Biochemist: The target is tenascin, with this sequence: MRLDAPSQIEVKDVTDTTALITWMPPSQPVDGFELTYGIKDVPGDRTTIDLTEDENQYSIGNLKPDTEYEVSLISRRGDMSSNPAKETFTTGLAAALEHHHHHH

The starting antibody Fv, numbered sequentially along each chain, is: VH: EVQLQQSGAELVRPGSSVKISCKGSGYSFTLYRMNWVKQRPGQGLEWIGQISPHNGVTNYNGKFKGKATLTADKSSSTAYMQLSSLTSEDSAVYFCASNRNLGRKRSVFWGQGTSVTVSS VL: DIVLTQSPASLTVSLGQRATISCRASESLYKGRLEKLHWYQQKPGQPPKLLIYRASNLASGIPARFSGSGSRTDFTLTINPVEADDVATYYCQQDRSKRLTFGGGTKLEIK

Structural biologist: Every structure and change in binding discussed here is a prediction, with no measurement behind it.

Biochemist: How does heavy-chain L31K/light-chain R99L fare?

Structural biologist: It scores above the starting design and becomes the current lead. Heavy-chain Lys31 keeps leucine's packing against target Thr48, Ile49 and Asp50 and its backbone hydrogen bond to Asp50, while adding a salt bridge to target Glu34. That plausibly explains the gain, though the light-chain mutation, which makes no lasting contact before or after, could contribute.

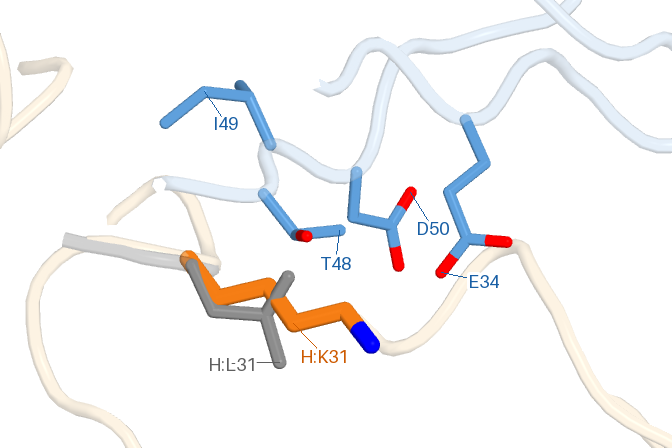
Heavy-chain L31K beside target Glu34, Thr48, Ile49 and Asp50, with the old side chain gray, the new one orange and the target's residues blue. Only one of the repeated predictions is pictured each time, with dashes for its possible hydrogen bonds; a bond that most other predictions lack is treated as absent in the text.

Biochemist: What about heavy-chain N101W/light-chain K31I?

Structural biologist: The calculation disfavors it. Heavy-chain Asn101 hydrogen-bonds to target Asp50, whereas the bulky tryptophan rests against target Asp31 instead, and neighboring Leu102 loses packing. Isoleucine also removes light-chain Lys31's salt bridge to target Asp54, so either mutation could be responsible.

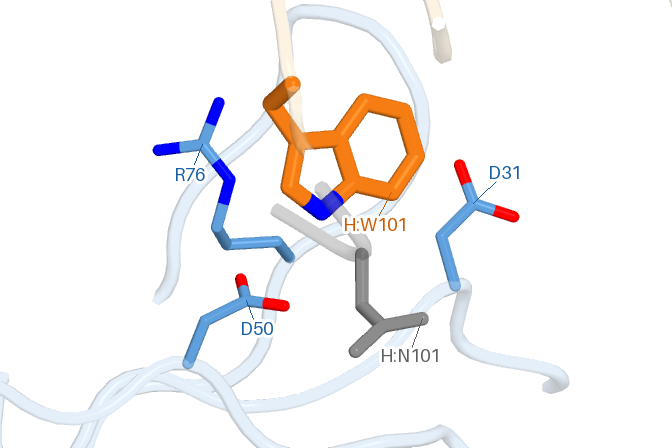
Heavy-chain N101W with target Asp31, Asp50 and Arg76, the old binder superimposed on the new pose.

Biochemist: And heavy-chain S52K/light-chain L34V?

Structural biologist: It scores below the current lead. Heavy-chain Lys52 gains a salt bridge to target Glu55, but the hydrogen bonds from Ser52 and nearby Asn55 to target Tyr58 disappear. The shorter light-chain valine also gives up leucine's packing against target Pro29 and Glu53. The new charge pair apparently cannot compensate.

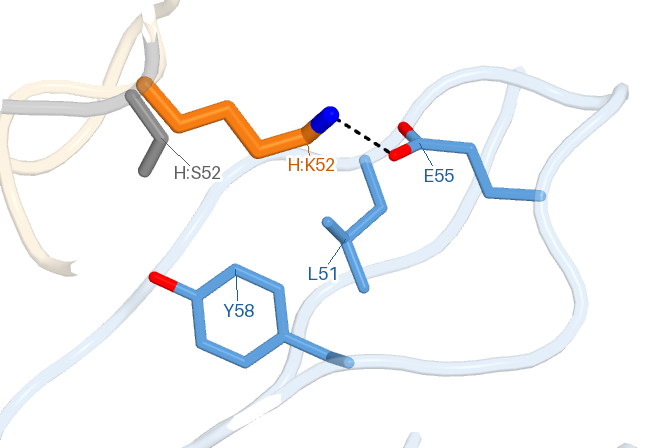
Heavy-chain S52K near target Leu51, Glu55 and Tyr58.

Biochemist: What happens with Y32T/L102I in the heavy chain?

Structural biologist: The pair is predicted to be severely damaging. Tyr32 lies against target Asp50, which threonine only grazes. Leu102 covers target Gly32, Phe33, Glu34, Asp50 and Arg76, while isoleucine, branched closer to the backbone, settles on none of them. Heavy-chain Asn101 also loses its hydrogen bonds to Asp50.

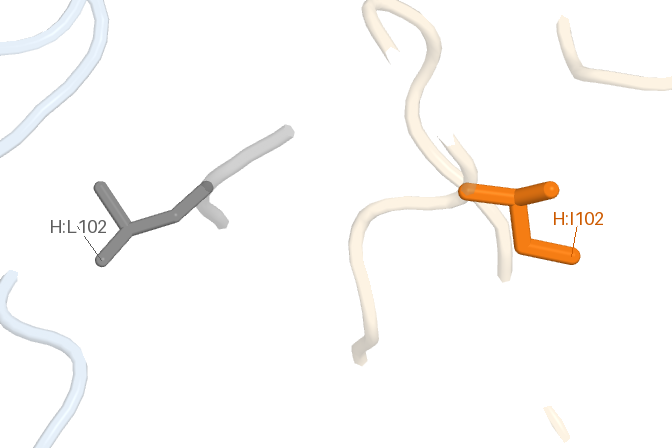
Heavy-chain L102I, the old binder superimposed on the new pose, with no target residue near enough to draw.

Biochemist: How about heavy-chain R33H/light-chain K36Q?

Structural biologist: It scores far below the current lead, and no reliable binding arrangement emerges. Heavy-chain Arg33 pairs with target Glu55, and light-chain Lys36 with target Glu53 and Asp54. Histidine and glutamine are largely uncharged, so they probably suit this acidic loop poorly.

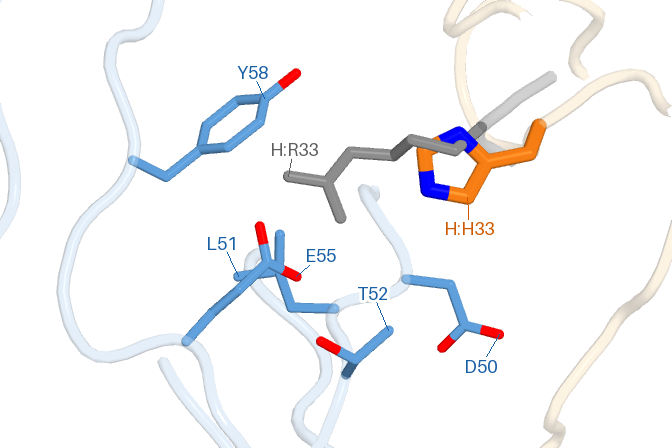
Heavy-chain R33H near target Asp50, Thr52, Glu55 and Tyr58.

Biochemist: What does heavy-chain N55D/light-chain R33Y do?

Structural biologist: It is disfavored. Heavy-chain Asn55 hydrogen-bonds to target Tyr58 and the Ser59 backbone, but aspartate, lacking the amide's donor group, only brushes them. Neighboring Ser52 and His54 lose contacts too. Light-chain Tyr33 finds no stable partner, whereas arginine bonds to the target's Ser27 backbone and lies against Pro29.

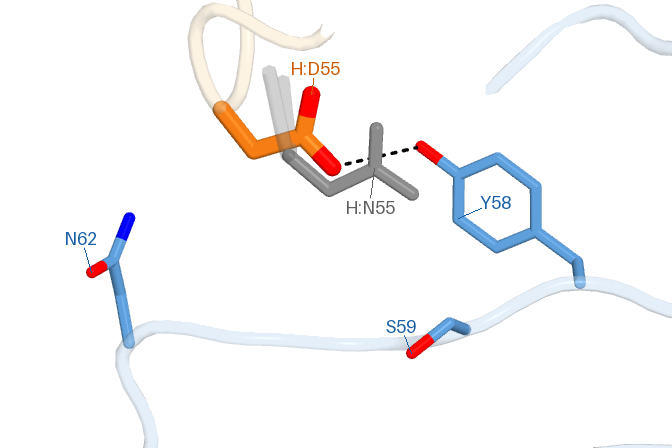
Heavy-chain N55D beside target Tyr58, Ser59 and Asn62.

Biochemist: And heavy-chain H54Y/light-chain K31N?

Structural biologist: The calculation strongly disfavors it and cannot place the antibody with confidence. Heavy-chain His54 sits among target Tyr37, Ile49, Tyr58 and Ile60, hydrogen-bonding to both tyrosines, and a larger ring may not fit. The light-chain mutation also removes the charge that pairs with target Asp54.

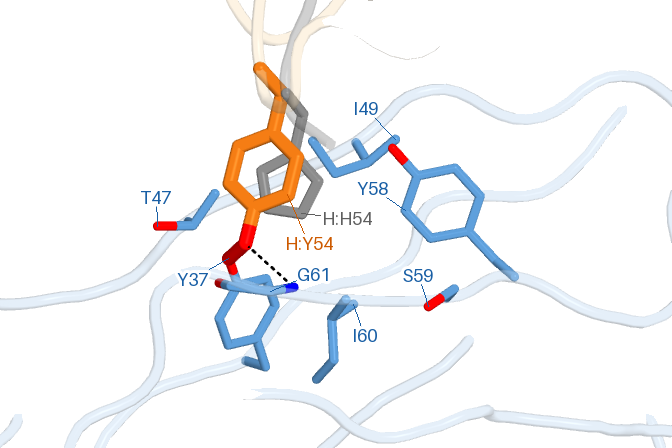
Heavy-chain H54Y among target Tyr37, Ile49, Tyr58 and Ile60.

Biochemist: Where does heavy-chain L102M/light-chain R33Y land?

Structural biologist: It is predicted to be tolerated, scoring about level with the current lead, which stays. Methionine loses heavy-chain Leu102's packing, and Asn101 loses a hydrogen bond to target Asp50. Here, though, light-chain Tyr33 lies along target Ser27, Gln28 and Pro29, so a gain may offset a loss.

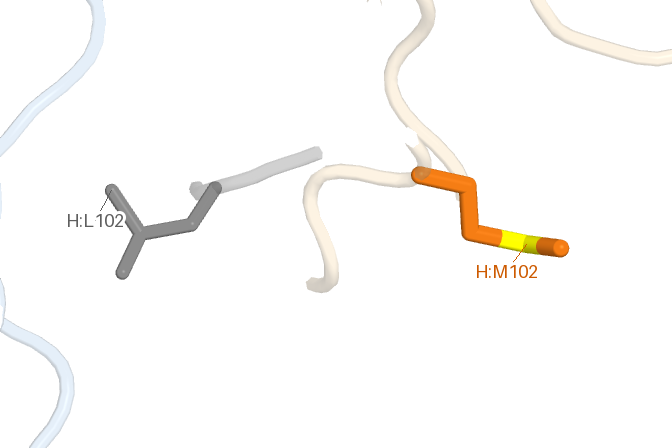
Heavy-chain L102M, the old binder superimposed on the new pose, with no target residue within drawing range.

Biochemist: What about R33Y/N101Y, both in the heavy chain?

Structural biologist: That candidate scores far below the current lead, with an uncertain pose. Tyrosine cannot reproduce Arg33's salt bridge to target Glu55, and it may be too bulky for Asn101's place against target Asp50 and Thr52.

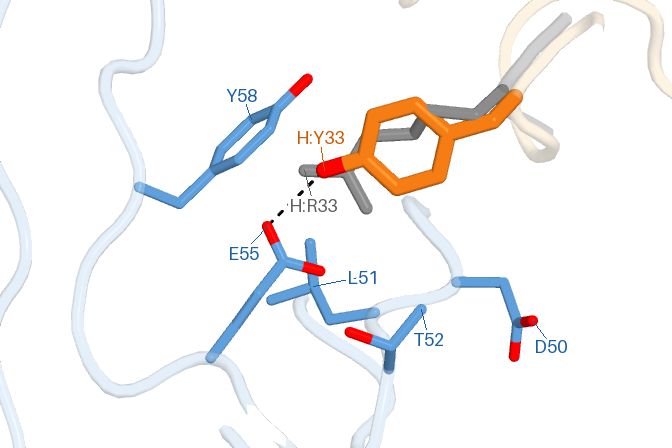
Heavy-chain R33Y near target Asp50, Thr52, Glu55 and Tyr58.

Biochemist: And heavy-chain H54Y with light-chain K31H?

Structural biologist: Severe damage is predicted, again without a trustworthy pose. The shared heavy-chain tyrosine suggests crowding between target Tyr37 and Tyr58. But both H54Y candidates also give up light-chain Lys31's salt bridge to target Asp54, so the causes remain entangled.

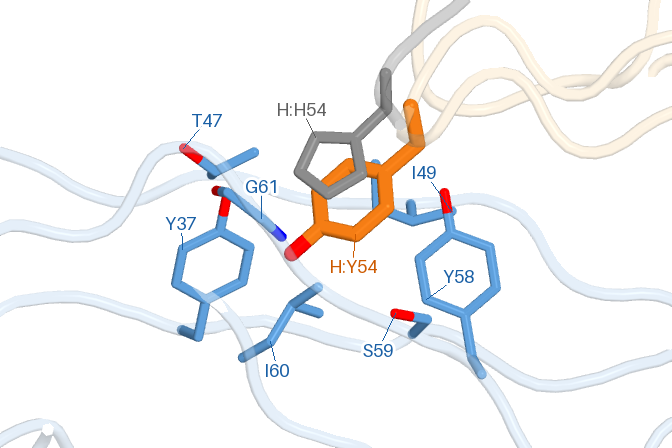
Heavy-chain H54Y superimposed on the earlier design's pose, with target Tyr37, Ile49, Tyr58 and Ile60.

Biochemist: How does heavy-chain H54F/N101S compare?

Structural biologist: It is heavily disfavored, and its placement is unresolved. Phenylalanine cannot make His54's side-chain hydrogen bonds to target Tyr37 and Tyr58, and serine may be too short to replace Asn101 at target Asp50.

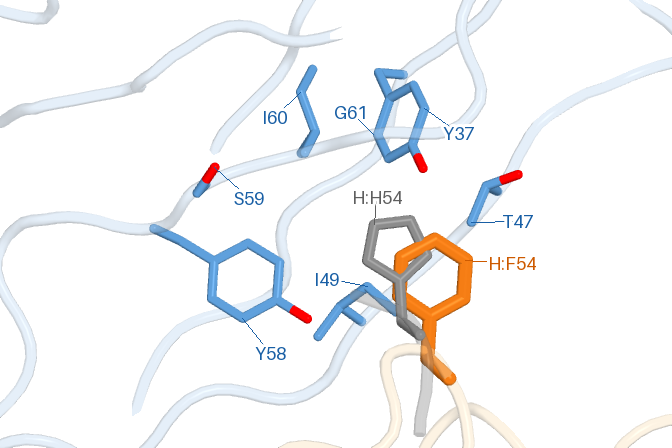
Heavy-chain H54F among target Tyr37, Ile49, Tyr58 and Ile60.

Biochemist: What comes of heavy-chain S52R/G103L?

Structural biologist: It scores below the current lead. Arg52 trades serine's hydrogen bond with target Tyr58 for packing there, a salt bridge to Glu55 and a bond to the Asp50 backbone. Yet heavy-chain Asn101 loses its bonds to Asp50, and Leu103, like glycine, only skims the target. As with lysine, a long side chain at 52 may unsettle its neighbors.

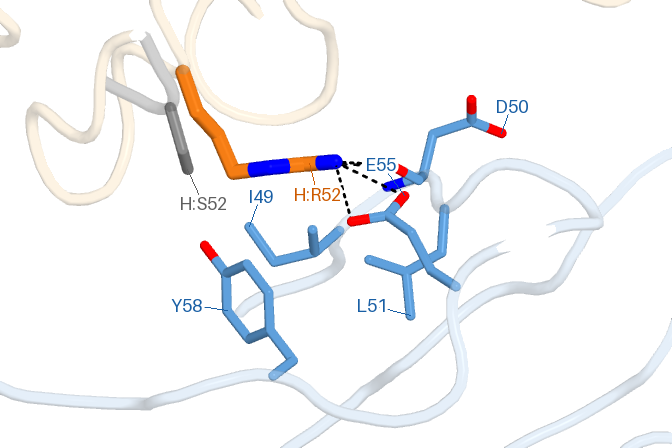
Heavy-chain S52R near target Asp50, Glu55 and Tyr58.

Biochemist: And heavy-chain K31S/N101G?

Structural biologist: The prediction is that it is damaging. Ser31 keeps the backbone bond to target Asp50 and adds one to the Thr48 backbone, but loses lysine's packing and Glu34 salt bridge. Gly101 hardly reaches Asp50, and heavy-chain Leu102 loses much of its packing.

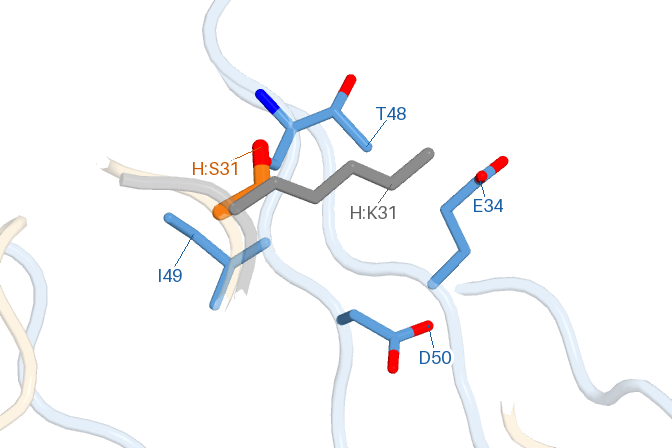
Heavy-chain K31S beside target Glu34, Thr48, Ile49 and Asp50.

Biochemist: What does heavy-chain N99T do alone?

Structural biologist: It scores far below the current lead and yields no dependable pose. Asn99 only grazes target Asp50, so contacts do not explain this. It may support the shape of CDR-H3, the loop carrying Asn101 and Leu102.

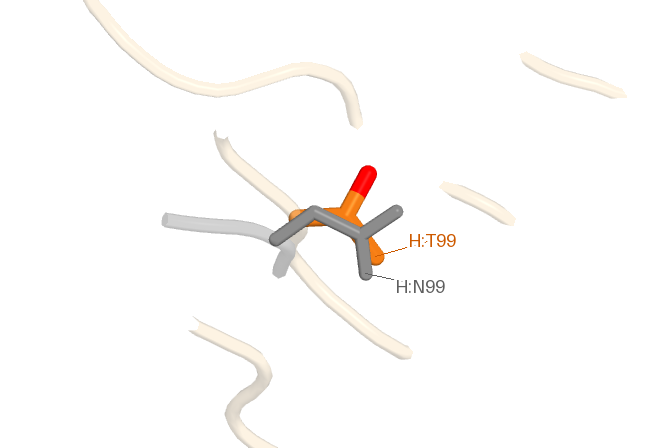
Heavy-chain N99T superimposed on the earlier design's pose, with no target residue close enough to show.

Biochemist: And heavy-chain N101D?

Structural biologist: The calculation strongly disfavors it. Asparagine's hydrogen bonds to target Asp50 vanish, heavy-chain Leu102 loses some packing, and light-chain Lys36 loses its salt bridge to target Asp54. Aspartate is nearly the same size, so the likely cause is replacing a hydrogen-bond donor with a negative charge facing another.

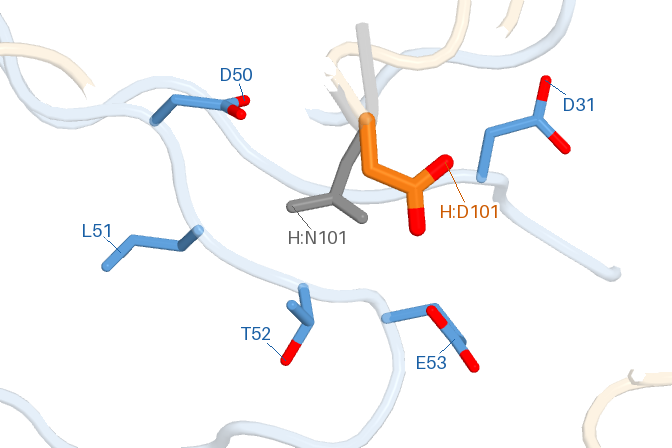
Heavy-chain N101D near target Asp31, Asp50, Thr52 and Glu53.

Biochemist: How does light-chain R33F fare?

Structural biologist: It is favored and becomes the current lead. Arginine's hydrogen bond to the target's Ser27 backbone goes, but phenylalanine extends the packing from Pro29 across Ser27 and Gln28. A flat ring seems to suit this uncharged stretch, consistent with tyrosine settling there in one of its two candidates.

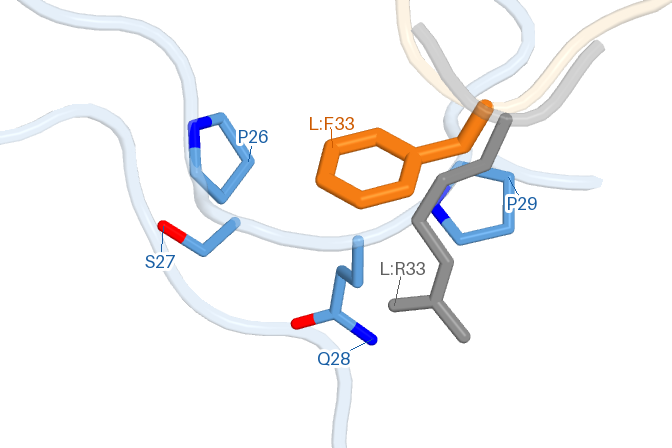
Light-chain R33F beside target Pro26, Ser27, Gln28 and Pro29.

Biochemist: What about heavy-chain H54D/light-chain L34R?

Structural biologist: The pair is predicted to be advantageous and becomes the current lead. Heavy-chain Asp54 packs less than histidine but keeps the hydrogen bonds to target Tyr37 and Tyr58, suggesting that compact polarity matters more there than a ring. Light-chain Arg34 exchanges leucine's packing against target Pro29 and Glu53 for a salt bridge to Asp31 and a hydrogen bond to the Val30 backbone. Neither mutation can take sole credit.

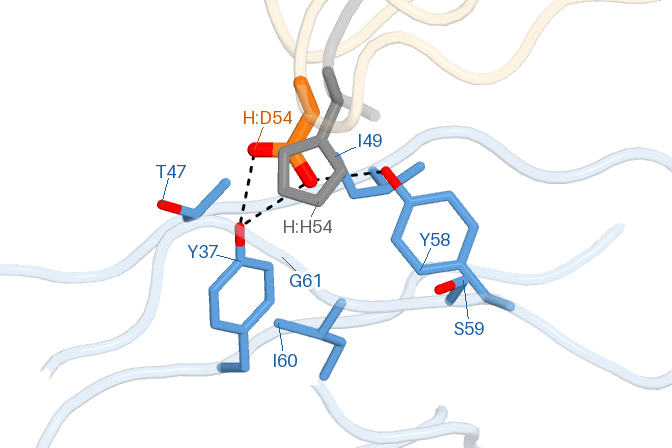
Heavy-chain H54D among target Tyr37, Ile49, Tyr58 and Ile60.

Biochemist: And heavy-chain T30M/light-chain R34Q?

Structural biologist: It scores below the current lead. Light-chain Gln34 keeps the bond to the target's Val30 backbone but loses the Asp31 salt bridge, and heavy-chain Asn101 and Leu102 lose hydrogen bonds to target Asp50. Heavy-chain residue 30 only brushes the target as either threonine or methionine, so the missing charge is the likelier cause.

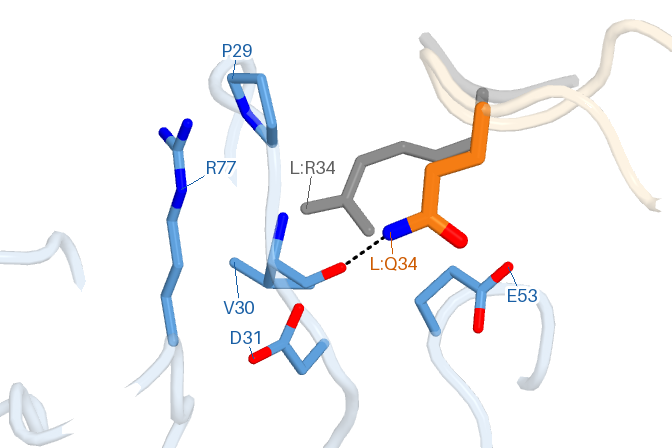
Light-chain R34Q near target Pro29, Val30, Asp31 and Glu53.

Biochemist: Which design is best overall?

Structural biologist: The one carrying heavy-chain L31K/H54D and light-chain R33F/L34R/R99L. It scores far above the start, with a confidently predicted interface. Its sequence is: VH: EVQLQQSGAELVRPGSSVKISCKGSGYSFTKYRMNWVKQRPGQGLEWIGQISPDNGVTNYNGKFKGKATLTADKSSSTAYMQLSSLTSEDSAVYFCASNRNLGRKRSVFWGQGTSVTVSS VL: DIVLTQSPASLTVSLGQRATISCRASESLYKGFREKLHWYQQKPGQPPKLLIYRASNLASGIPARFSGSGSRTDFTLTINPVEADDVATYYCQQDRSKLLTFGGGTKLEIK

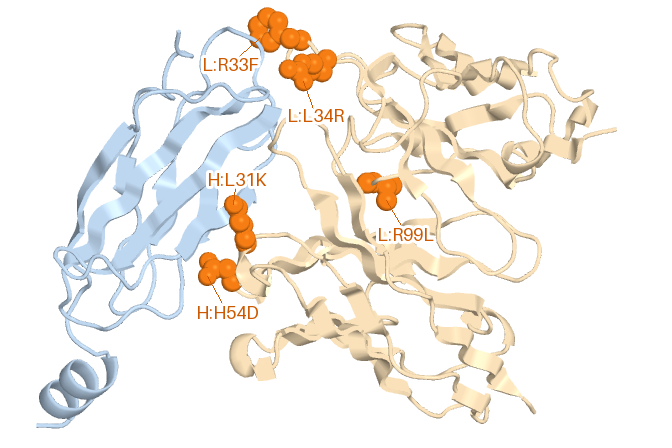
The final complex, with the target pale blue, the binder pale orange and side chains that differ from the start as orange spheres.

Biochemist: So what does this target want from a binder?

Structural biologist: The predictions favor a close fit around target Asp50, with heavy-chain Asn101 donating hydrogen bonds, Tyr32 and Leu102 packing alongside, and Lys31 pairing backbone to backbone. They favor positive side chains facing the surrounding acids: heavy-chain Lys31 at target Glu34, heavy-chain Arg33 at Glu55, light-chain Lys36 at Glu53 and Asp54, and light-chain Arg34 and Arg54 at Asp31.

Around target Tyr37 and Tyr58, they favor compact hydrogen-bonding residues, namely heavy-chain Ser52, Asp54 and Asn55. Target Ser27 to Pro29 suits an aromatic ring at light-chain 33.

The clearest things to avoid are an acid at heavy-chain 101 and threonine at heavy-chain 99. Paired mutations also argue against other replacements of heavy-chain Asn101, large rings at heavy-chain 54, long basic residues at heavy-chain 52, and neutralizing the charges that face the target's acidic loop. Even on this acidic surface, an extra salt bridge appears not to pay when the hydrogen bonds to Asp50 or Tyr58 are lost with it.